Student: The target is a DUF6881 domain-containing protein from Pseudomonadota: MRFLKVKWNHAHADEPHLIFQEVDGGSWETRKVELFKGGAVCGYASKAADVGDSILSDQPIPSIEAINASGEFDAEPITQEAFERVWVWAINAQGLQA

The starting binder is an antibody Fv: VH: QVQLVQSGAEVKKPGASVKVSCKASGYTFTDFTINWVRQATGQGLEWMGWMNLYSGGTGYAQKFQGRVTMTRNTSISTAYMELSSLRSEDTAVYYCARGVIPYFVPRPHRKGVWGQGTTVTVSS VL: QSVLTQPPSVSAAPGQKVTISCSGSSSNIGSNGVYWYQQLPGTAPKLLIYSAKRRQSGIPDRFSGSKSGTSATLGITGLQTGDEADYYCGTRDDGGTRVMVFGGGTKLTVL

Folding the sequences together gives this model.
């Protein structure tokens, strides 16, 4: 398992700016959290469920070097613990919206 | 206008090879995978394999291991599927199909995009 | 021998509703998003539904999808004669190299 924090550099009002990903040894995304600018949860996804506008990729996740090549994204590795904090926070935030 | 345009119909003898092309337009070719799927007359869909168009990595269905080769030429946005040692059972329509969900951002090209199909007939 | 099981055919009158089931396993439908395709005679498959419940842009809302456990369902309301087609479910299977698997297809007849 590897864990990524991806900043998406864009000017759209309704797209996430920050994407957190859990990626398995085959490069498949297994969990994802997407945040709007300012930190509001856009959605989250896992193999069990997808919530909001977030869906797991049906394609392998590229290397960090490839993600960063265009300058549109700024990806960096993060710890499992950092990802889990964001994941738990996102699930609780979306659950309270109901 | 996102589309995949495939090469024309082929007639082959048993034991020959066929190479089908799939040219993409209207999107960034390397941002998506290409899947190859075939369908014999009156039959269902059969997945043959896929290619990561950025890296060139492939995954083949076990049934086709050793007979199928998938390649691409990124400079002309074209993917290829070559099937060797053809048999009459390989008579089918062959489709290329793009991945639906971008691999790290779910934006705005969440579309099912299929080529028009290429009929390959294998007869003695 | 499709990995996913669909009924071979379903039928209903114009204006009515049908459902098409797709049964799989924990390694495919139970763990992955589900695609639904419409195939009109002589044409390539057309995506209707992805991720079990999400309609592709341009697909009418009388098409709907859901999944529960290892089964998925396509629902079609307000049936039209133009809906006569073969319908396929598809998903990835976690076994091996994450291969794509399809149902055997369901022929919908609008009587």
């Amino acid at each position: 398992m590897r864990f990524l924090k991806v900043k998406w550099n864009h000017a759209h009002a309704d797209e996430p700016h920050l994407i957190f990903q859990e990626v398995d040894g085959g490069s498949w995304e297994t969990r994802k959290v997407e945040l709007f600018k300012g930190g509001a949860v856009c959605g989250y996804a896992s193999k069990a469920a997808d919530v909001g506008d977030s869906i797991l990729s049906d394609q392998p996740i590229p290397s960090i070097e490839a993600i960063n090549a265009s300058g549109e994204f700024d990806a960096e590795p993060i710890t499992q613990e950092a990802f889990e904090r964001v994941w738990v926070w996102a699930i609780n935030a979306q659950g309270l919206q109901a | 206008q996102v589309q995949l345009v495939q090469s024309g119909a082929e007639v082959k003898k048993p034991g020959a090879s066929v190479k089908v092309s799939c040219k993409a337009s209207g999107y960034t070719f390397t941002d998506f995978t290409i899947n190859w799927v075939r369908q014999a007359t009156g039959q269902g869909l059969e997945w043959m394999g896929w290619m990561n168009l950025y890296s060139g990595g492939t995954g083949y269905a076990q049934k086709f291991q050793g007979r199928v080769t998938m390649t691409r030429n990124t400079s002309i946005s074209t993917a290829y599927m070559e099937l060797s040692s053809l048999r009459s059972e390989d008579t089918a329509v062959y489709y290329c199909a793009r991945g639906v969900i971008p691999y790290f951002v779910p934006r705005p090209h969440r579309k099912g995009v299929w080529g028009q199909g290429t009929t390959v007939t294998v007869s003695s | 021998q499709s990995v996913l099981t669909q009924p071979p055919s379903v039928s209903a009158a114009p204006g009515q509703k049908v459902t098409i089931s797709c049964s799989g396993s924990s390694s495919n439908i139970g763990s992955n998003g589900v695609y639904w395709y419409q195939q009109l005679p002589g044409t390539a498959p057309k995506l209707l539904i992805y991720s079990a419940k999400r309609r592709q842009s341009g697909i009418p809302d009388r098409f709907s999808g859901s999944k529960s456990g290892t089964s998925a369902t396509l629902g079609i309301t307000g049936l039209q004669t133009g809906d006569e087609a073969d319908y396929y479910c598809g998903t990835r299977d976690d076994g091996g190299t994450r291969v794509m698997v399809f149902g055997g297809g369901t022929k919908l007849t609008v009587l």

How does it sit, numbering each chain sequentially?

Tutor: The heavy chain's third loop, CDR-H3, follows the target loop from Asp53 to Pro62, and heavy Phe104 reaches target Ile67 and Phe73. Light Tyr35 hydrogen-bonds to target Asp58, while heavy Arg107 and light Arg54 pair with acidic target residues. All structures and outcomes here are computed predictions, without experimental confirmation.

Student: With valine in place of heavy Arg110, does the binder attach better?

Tutor: No, it is predicted to attach less well. Arginine hydrogen-bonds to the backbone of target Asp53 and rests against Ile55. Valine keeps neither contact, probably because it is short and has no side-chain donor.

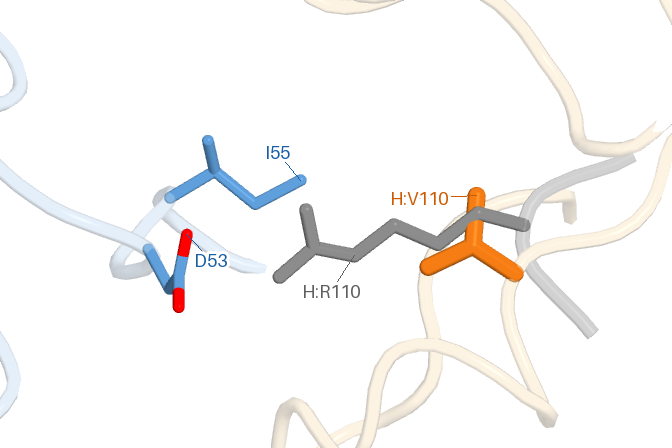
Valine (orange) in place of heavy Arg110 (gray), with target Asp53 and Ile55 (blue). The close-ups each come from a single predicted structure, whose polar contacts are dashed; the description keeps to bonds found in a majority of the models.

Student: Does tyrosine in place of heavy Gly99 reduce affinity?

Tutor: Yes, predicted affinity falls. Glycine only grazes target Asp58 and Gln59. Tyrosine presses against both, but heavy Phe32, Ile101 and Arg110 lose their packing on target Gln59, Asp58 and Ile55, respectively. The ring may crowd its neighbours.

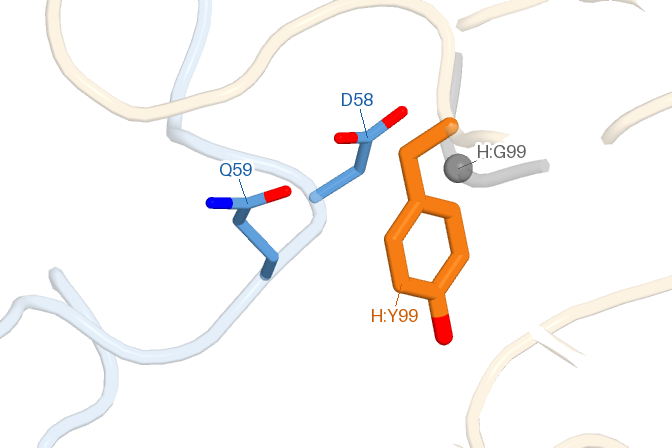
Tyrosine in place of heavy Gly99, with target Asp58 and Gln59.

Student: I'm worried arginine in place of heavy Tyr103 might hurt binding. Should I be?

Tutor: Yes, binding is predicted to worsen. Tyrosine lies across target Ile61 and Pro62, whereas arginine keeps only Pro62, and heavy Arg107 loses its salt bridge to target Asp53. A ring probably suits this nonpolar patch better than a flexible, charged chain.

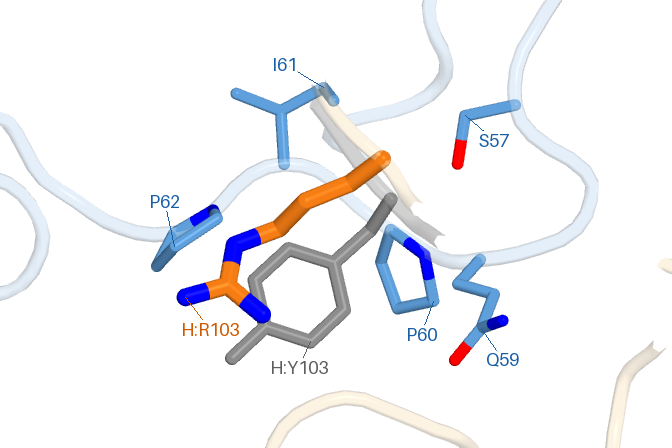
Arginine in place of heavy Tyr103, with target Ile61 and Pro62.

Student: How would binding shift with leucine in place of heavy Tyr54?

Tutor: It is predicted to strengthen, so this becomes the working design. The CDR-H2 side chain trades target Ala66, in a helix, for Pro62. Compact, nonpolar leucine may fit more comfortably against the proline ring.

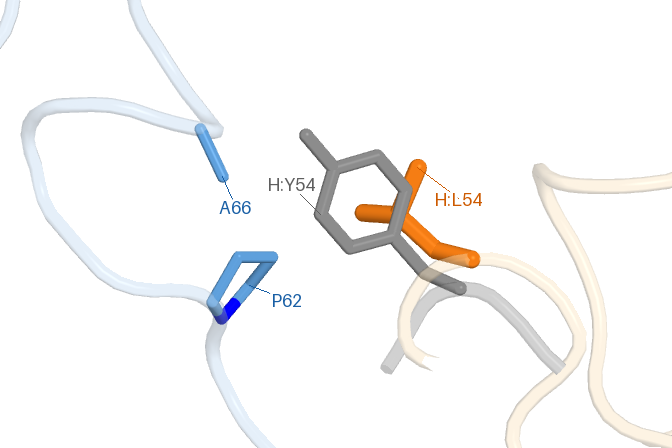
Leucine in place of heavy Tyr54, with target Pro62 and Ala66.

Student: With glutamate in place of heavy Thr33, does the working design bind more or less avidly?

Tutor: Less avidly, the prediction says. Either residue at this CDR-H1 position packs against target Gln59 and hydrogen-bonds to it through its own backbone. Elsewhere, light Arg98 no longer sits near the like charge of target Lys47. These contacts don't explain the decline.

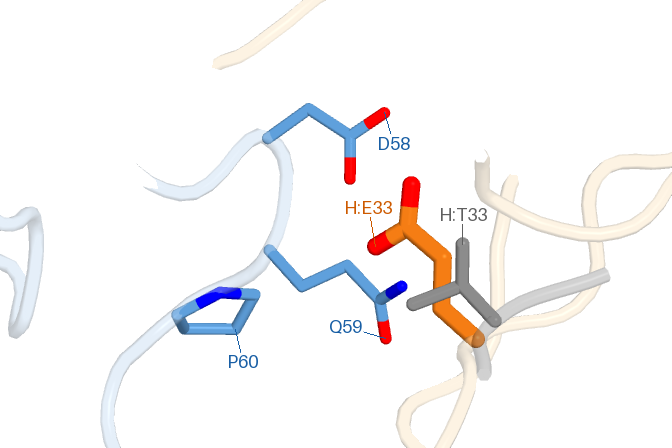
Glutamate in place of heavy Thr33, with target Asp58, Gln59 and Pro60.

Student: Is the effect of arginine in place of heavy Pro108 positive, negative or null?

Tutor: About null for predicted affinity, so proline stays. It merely brushes target Glu15, and arginine finds no lasting partner despite that nearby acid. Heavy Arg107 gains packing against target Asp53, without evident benefit.

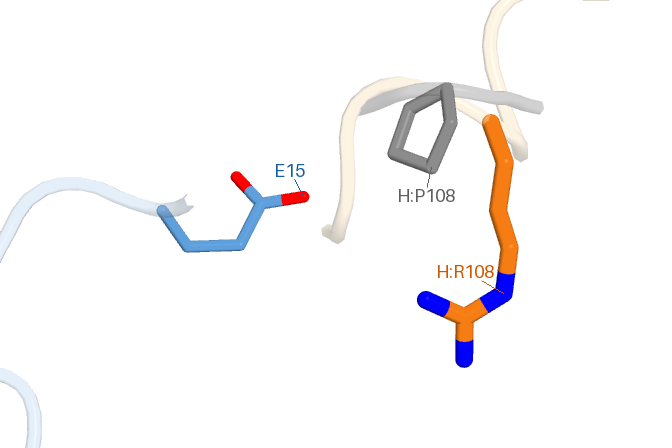
Arginine in place of heavy Pro108, with target Glu15.

Student: Does the binder attach better with lysine in place of heavy Val100?

Tutor: No, it is predicted to attach far less well. Its backbone still bonds to target Asp58, but heavy Ile101 stops packing there, and heavy Arg110 loses its bond to target Asp53 and its contact with Ile55. The long, charged side chain may unsettle CDR-H3.

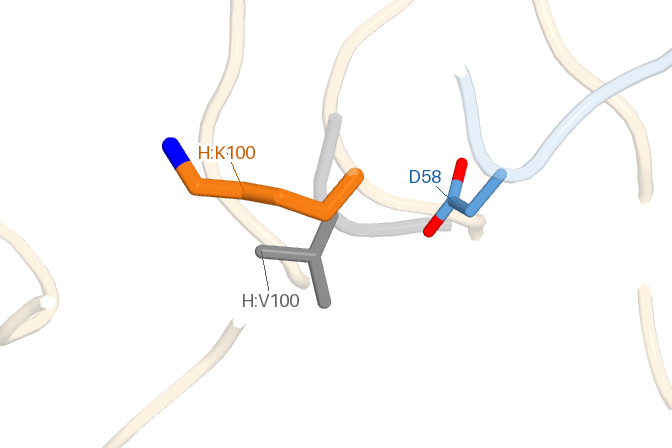
Lysine in place of heavy Val100, with target Asp58.

Student: Does tyrosine in place of light Arg98 reduce affinity?

Tutor: No, it raises predicted affinity and joins heavy Leu54 in the working design. This CDR-L3 arginine leans on target Trp28 but lies near positively charged Lys47; tyrosine has no persistent target contact. Relief of repulsion is plausible but uncertain, since light Arg92 now approaches that same lysine.

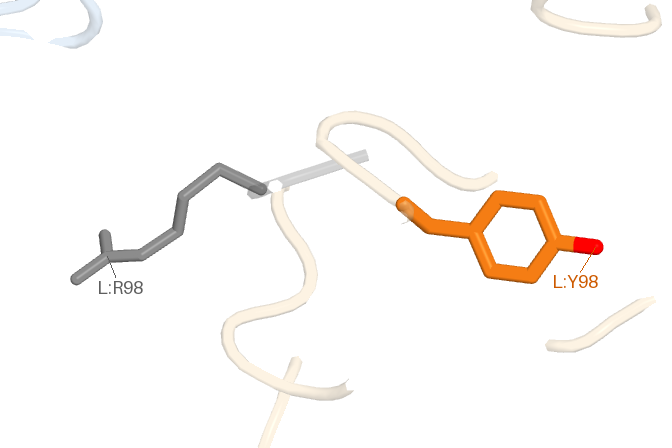
Tyrosine in place of light Arg98, with the earlier binder overlaid on the new pose.

Student: Should I worry about serine in place of heavy Val105?

Tutor: No, modelled binding is about the same, and valine stays. Both residues only skim target Trp8, so little seems to depend on this side chain, although heavy Arg107 loses its salt bridge to target Asp53.

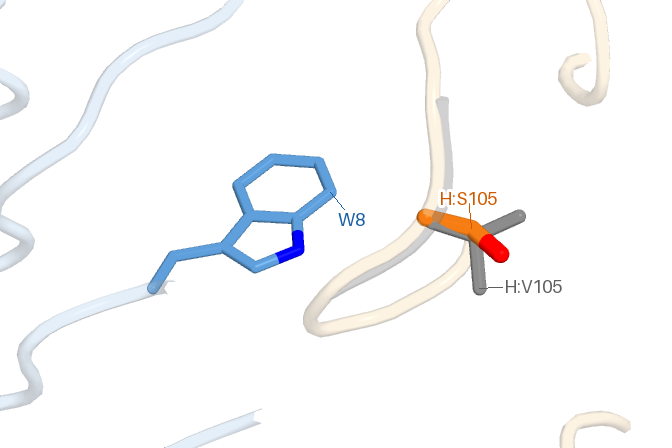
Serine in place of heavy Val105, with target Trp8.

Student: How would binding shift with alanine in place of heavy Thr33?

Tutor: It is expected to weaken. The backbone bond and packing with target Gln59 survive; heavy Asp31 gains a backbone bond to that glutamine, while heavy Phe32 slips off it. Since glutamate also fares worse, threonine's small, branched shape may help position the loop.

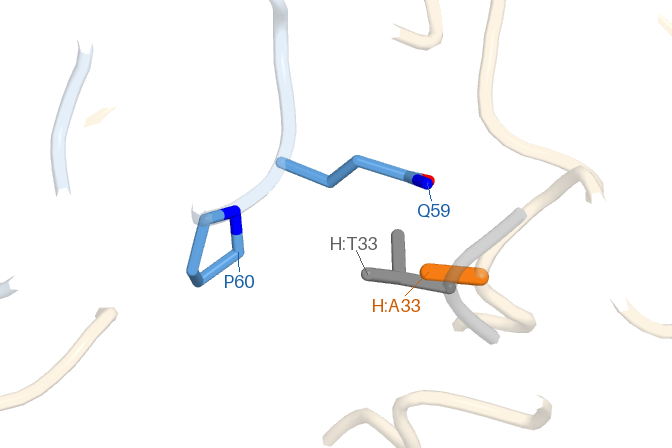
Alanine in place of heavy Thr33, with target Gln59 and Pro60.

Student: With phenylalanine in place of light Tyr35, is binding more or less avid?

Tutor: Less avid, by prediction. The CDR-L1 ring still rests on target Asp58, but the hydrogen bond disappears. This replacement removes only the hydroxyl, which suggests that donating a bond to the aspartate matters.

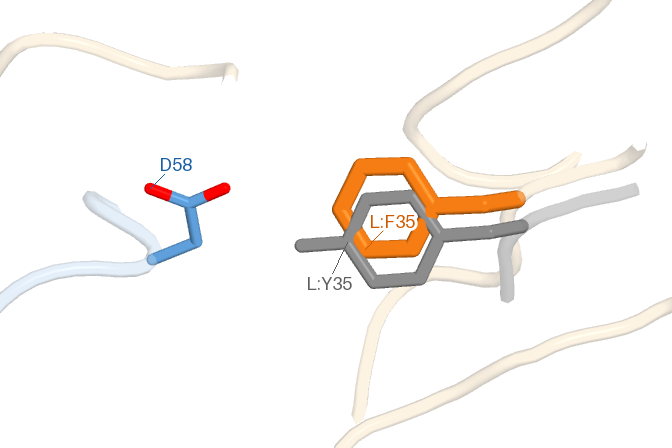
Phenylalanine in place of light Tyr35, with target Asp58.

Student: Is valine in place of heavy Phe104 positive, negative or null for affinity?

Tutor: Negative, as modelled. In the working design, phenylalanine nestles among target Val6, Ile19, Gln21, Ile67 and Phe73. Valine reaches only Phe73 and probably underfills this mostly hydrophobic pocket. Heavy Tyr103 picks up target Gln21 and Ile67, apparently too little to compensate.

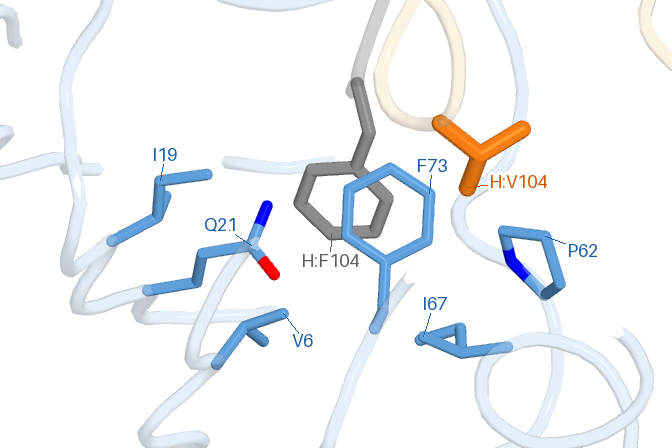
Valine in place of heavy Phe104, with target Val6, Ile19, Gln21, Ile67 and Phe73.

Student: Does asparagine in place of light Tyr35 make the binder attach better?

Tutor: No, predicted attachment is far poorer. Both the hydrogen bond and the packing with target Asp58 vanish. At target Gln59, heavy Phe32 loses contact and heavy Asp31 gains a backbone bond. Taken with the phenylalanine round, this suggests that tyrosine's ring supplies packing and reach that a short polar group cannot.

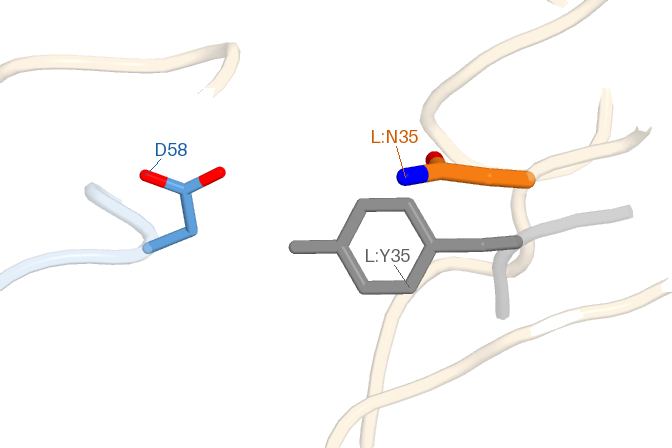
Asparagine in place of light Tyr35, with target Asp58.

Student: Does histidine in place of heavy Tyr103 reduce affinity?

Tutor: No, computed affinity is about level, and tyrosine stays. Histidine keeps target Ile61 and Pro62, adds Gln59 and bonds to the backbone of Pro60, while heavy Arg107 stops packing against target Asp53. Another flat ring seems to serve, though its extra contacts bring no clear gain.

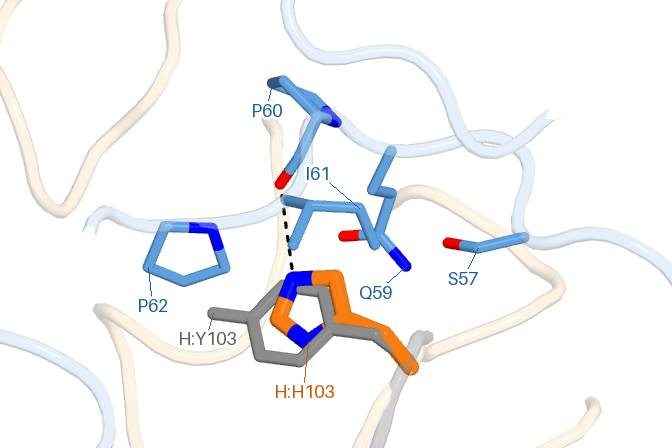
Histidine in place of heavy Tyr103, with target Gln59, Pro60, Ile61 and Pro62.

Student: Is threonine in place of heavy Pro102 cause for worry?

Tutor: Yes, binding is predicted to worsen. Proline lightly touches target Ser57, Asp58 and Gln59; threonine grazes only Ser57 and Gln59. Such faint contacts explain little, but proline's rigidity may hold CDR-H3 in shape.

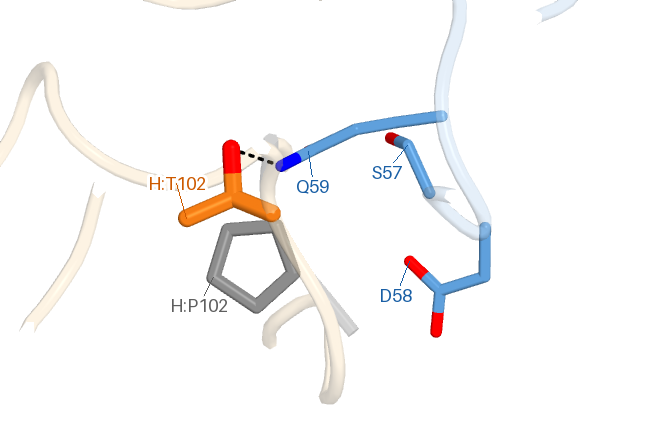
Threonine in place of heavy Pro102, with target Ser57, Asp58 and Gln59.

Student: How would binding shift with isoleucine in place of heavy Tyr103?

Tutor: It is predicted to weaken. Isoleucine retains target Ile61 but misses Pro62. Light Ser51 gains a bond to target Asp50, but heavy Phe32 leaves target Gln59 and heavy Arg107 loses its salt bridge to target Asp53. Ring shape seems to matter more here than hydrophobicity alone.

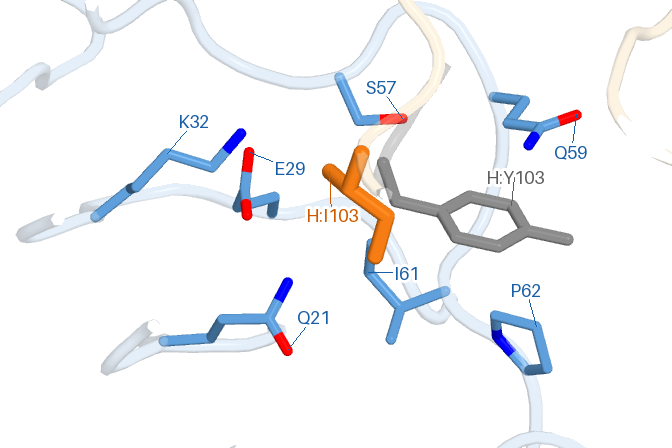
Isoleucine in place of heavy Tyr103, with target Gln59, Ile61 and Pro62.

Student: With valine in place of heavy Arg110, now in the current working design, is binding more or less avid?

Tutor: Again less avid, in the prediction. Here arginine has a salt bridge to target Asp53 besides the bond to its backbone and the packing on Ile55. Valine only brushes Ile55. Contacts elsewhere come and go, apparently without making up for arginine's reach and charge.

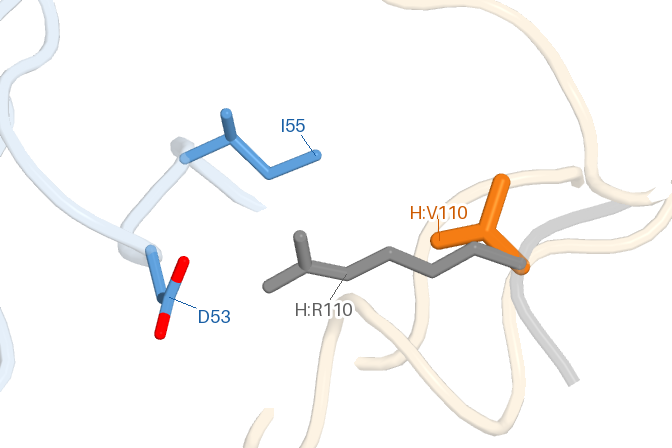
Valine in place of heavy Arg110, with target Asp53 and Ile55.

Student: Which design comes out best?

Tutor: The one with leucine in place of heavy Tyr54 and tyrosine in place of light Arg98. It is predicted to bind better than the starting design, and its interface is modelled with confidence: VH: QVQLVQSGAEVKKPGASVKVSCKASGYTFTDFTINWVRQATGQGLEWMGWMNLLSGGTGYAQKFQGRVTMTRNTSISTAYMELSSLRSEDTAVYYCARGVIPYFVPRPHRKGVWGQGTTVTVSS VL: QSVLTQPPSVSAAPGQKVTISCSGSSSNIGSNGVYWYQQLPGTAPKLLIYSAKRRQSGIPDRFSGSKSGTSATLGITGLQTGDEADYYCGTRDDGGTYVMVFGGGTKLTVL

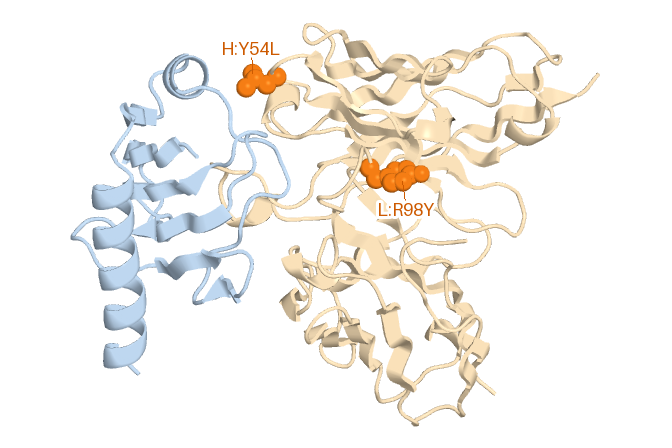
The final complex, with the target pale blue, the binder pale orange, and heavy Leu54 and light Tyr98 as orange spheres.

Student: What does this target want from a binder?

Tutor: The predictions favor a large hydrophobic ring at heavy 104 for the pocket around target Phe73, tyrosine or histidine at heavy 103 across target Ile61 and Pro62, and leucine over tyrosine at heavy 54. The target's acidic loop suits tyrosine at light 35, offering both ring and hydroxyl to Asp58, and arginine at heavy 110 for Asp53 and Ile55. At light 98, neutral tyrosine is preferred to arginine.

They also favor keeping heavy Thr33, Gly99, Val100 and Pro102, probably for loop shape. Avoid bulk at heavy 99 and, above all, lysine at heavy 100 or a short side chain such as asparagine at light 35.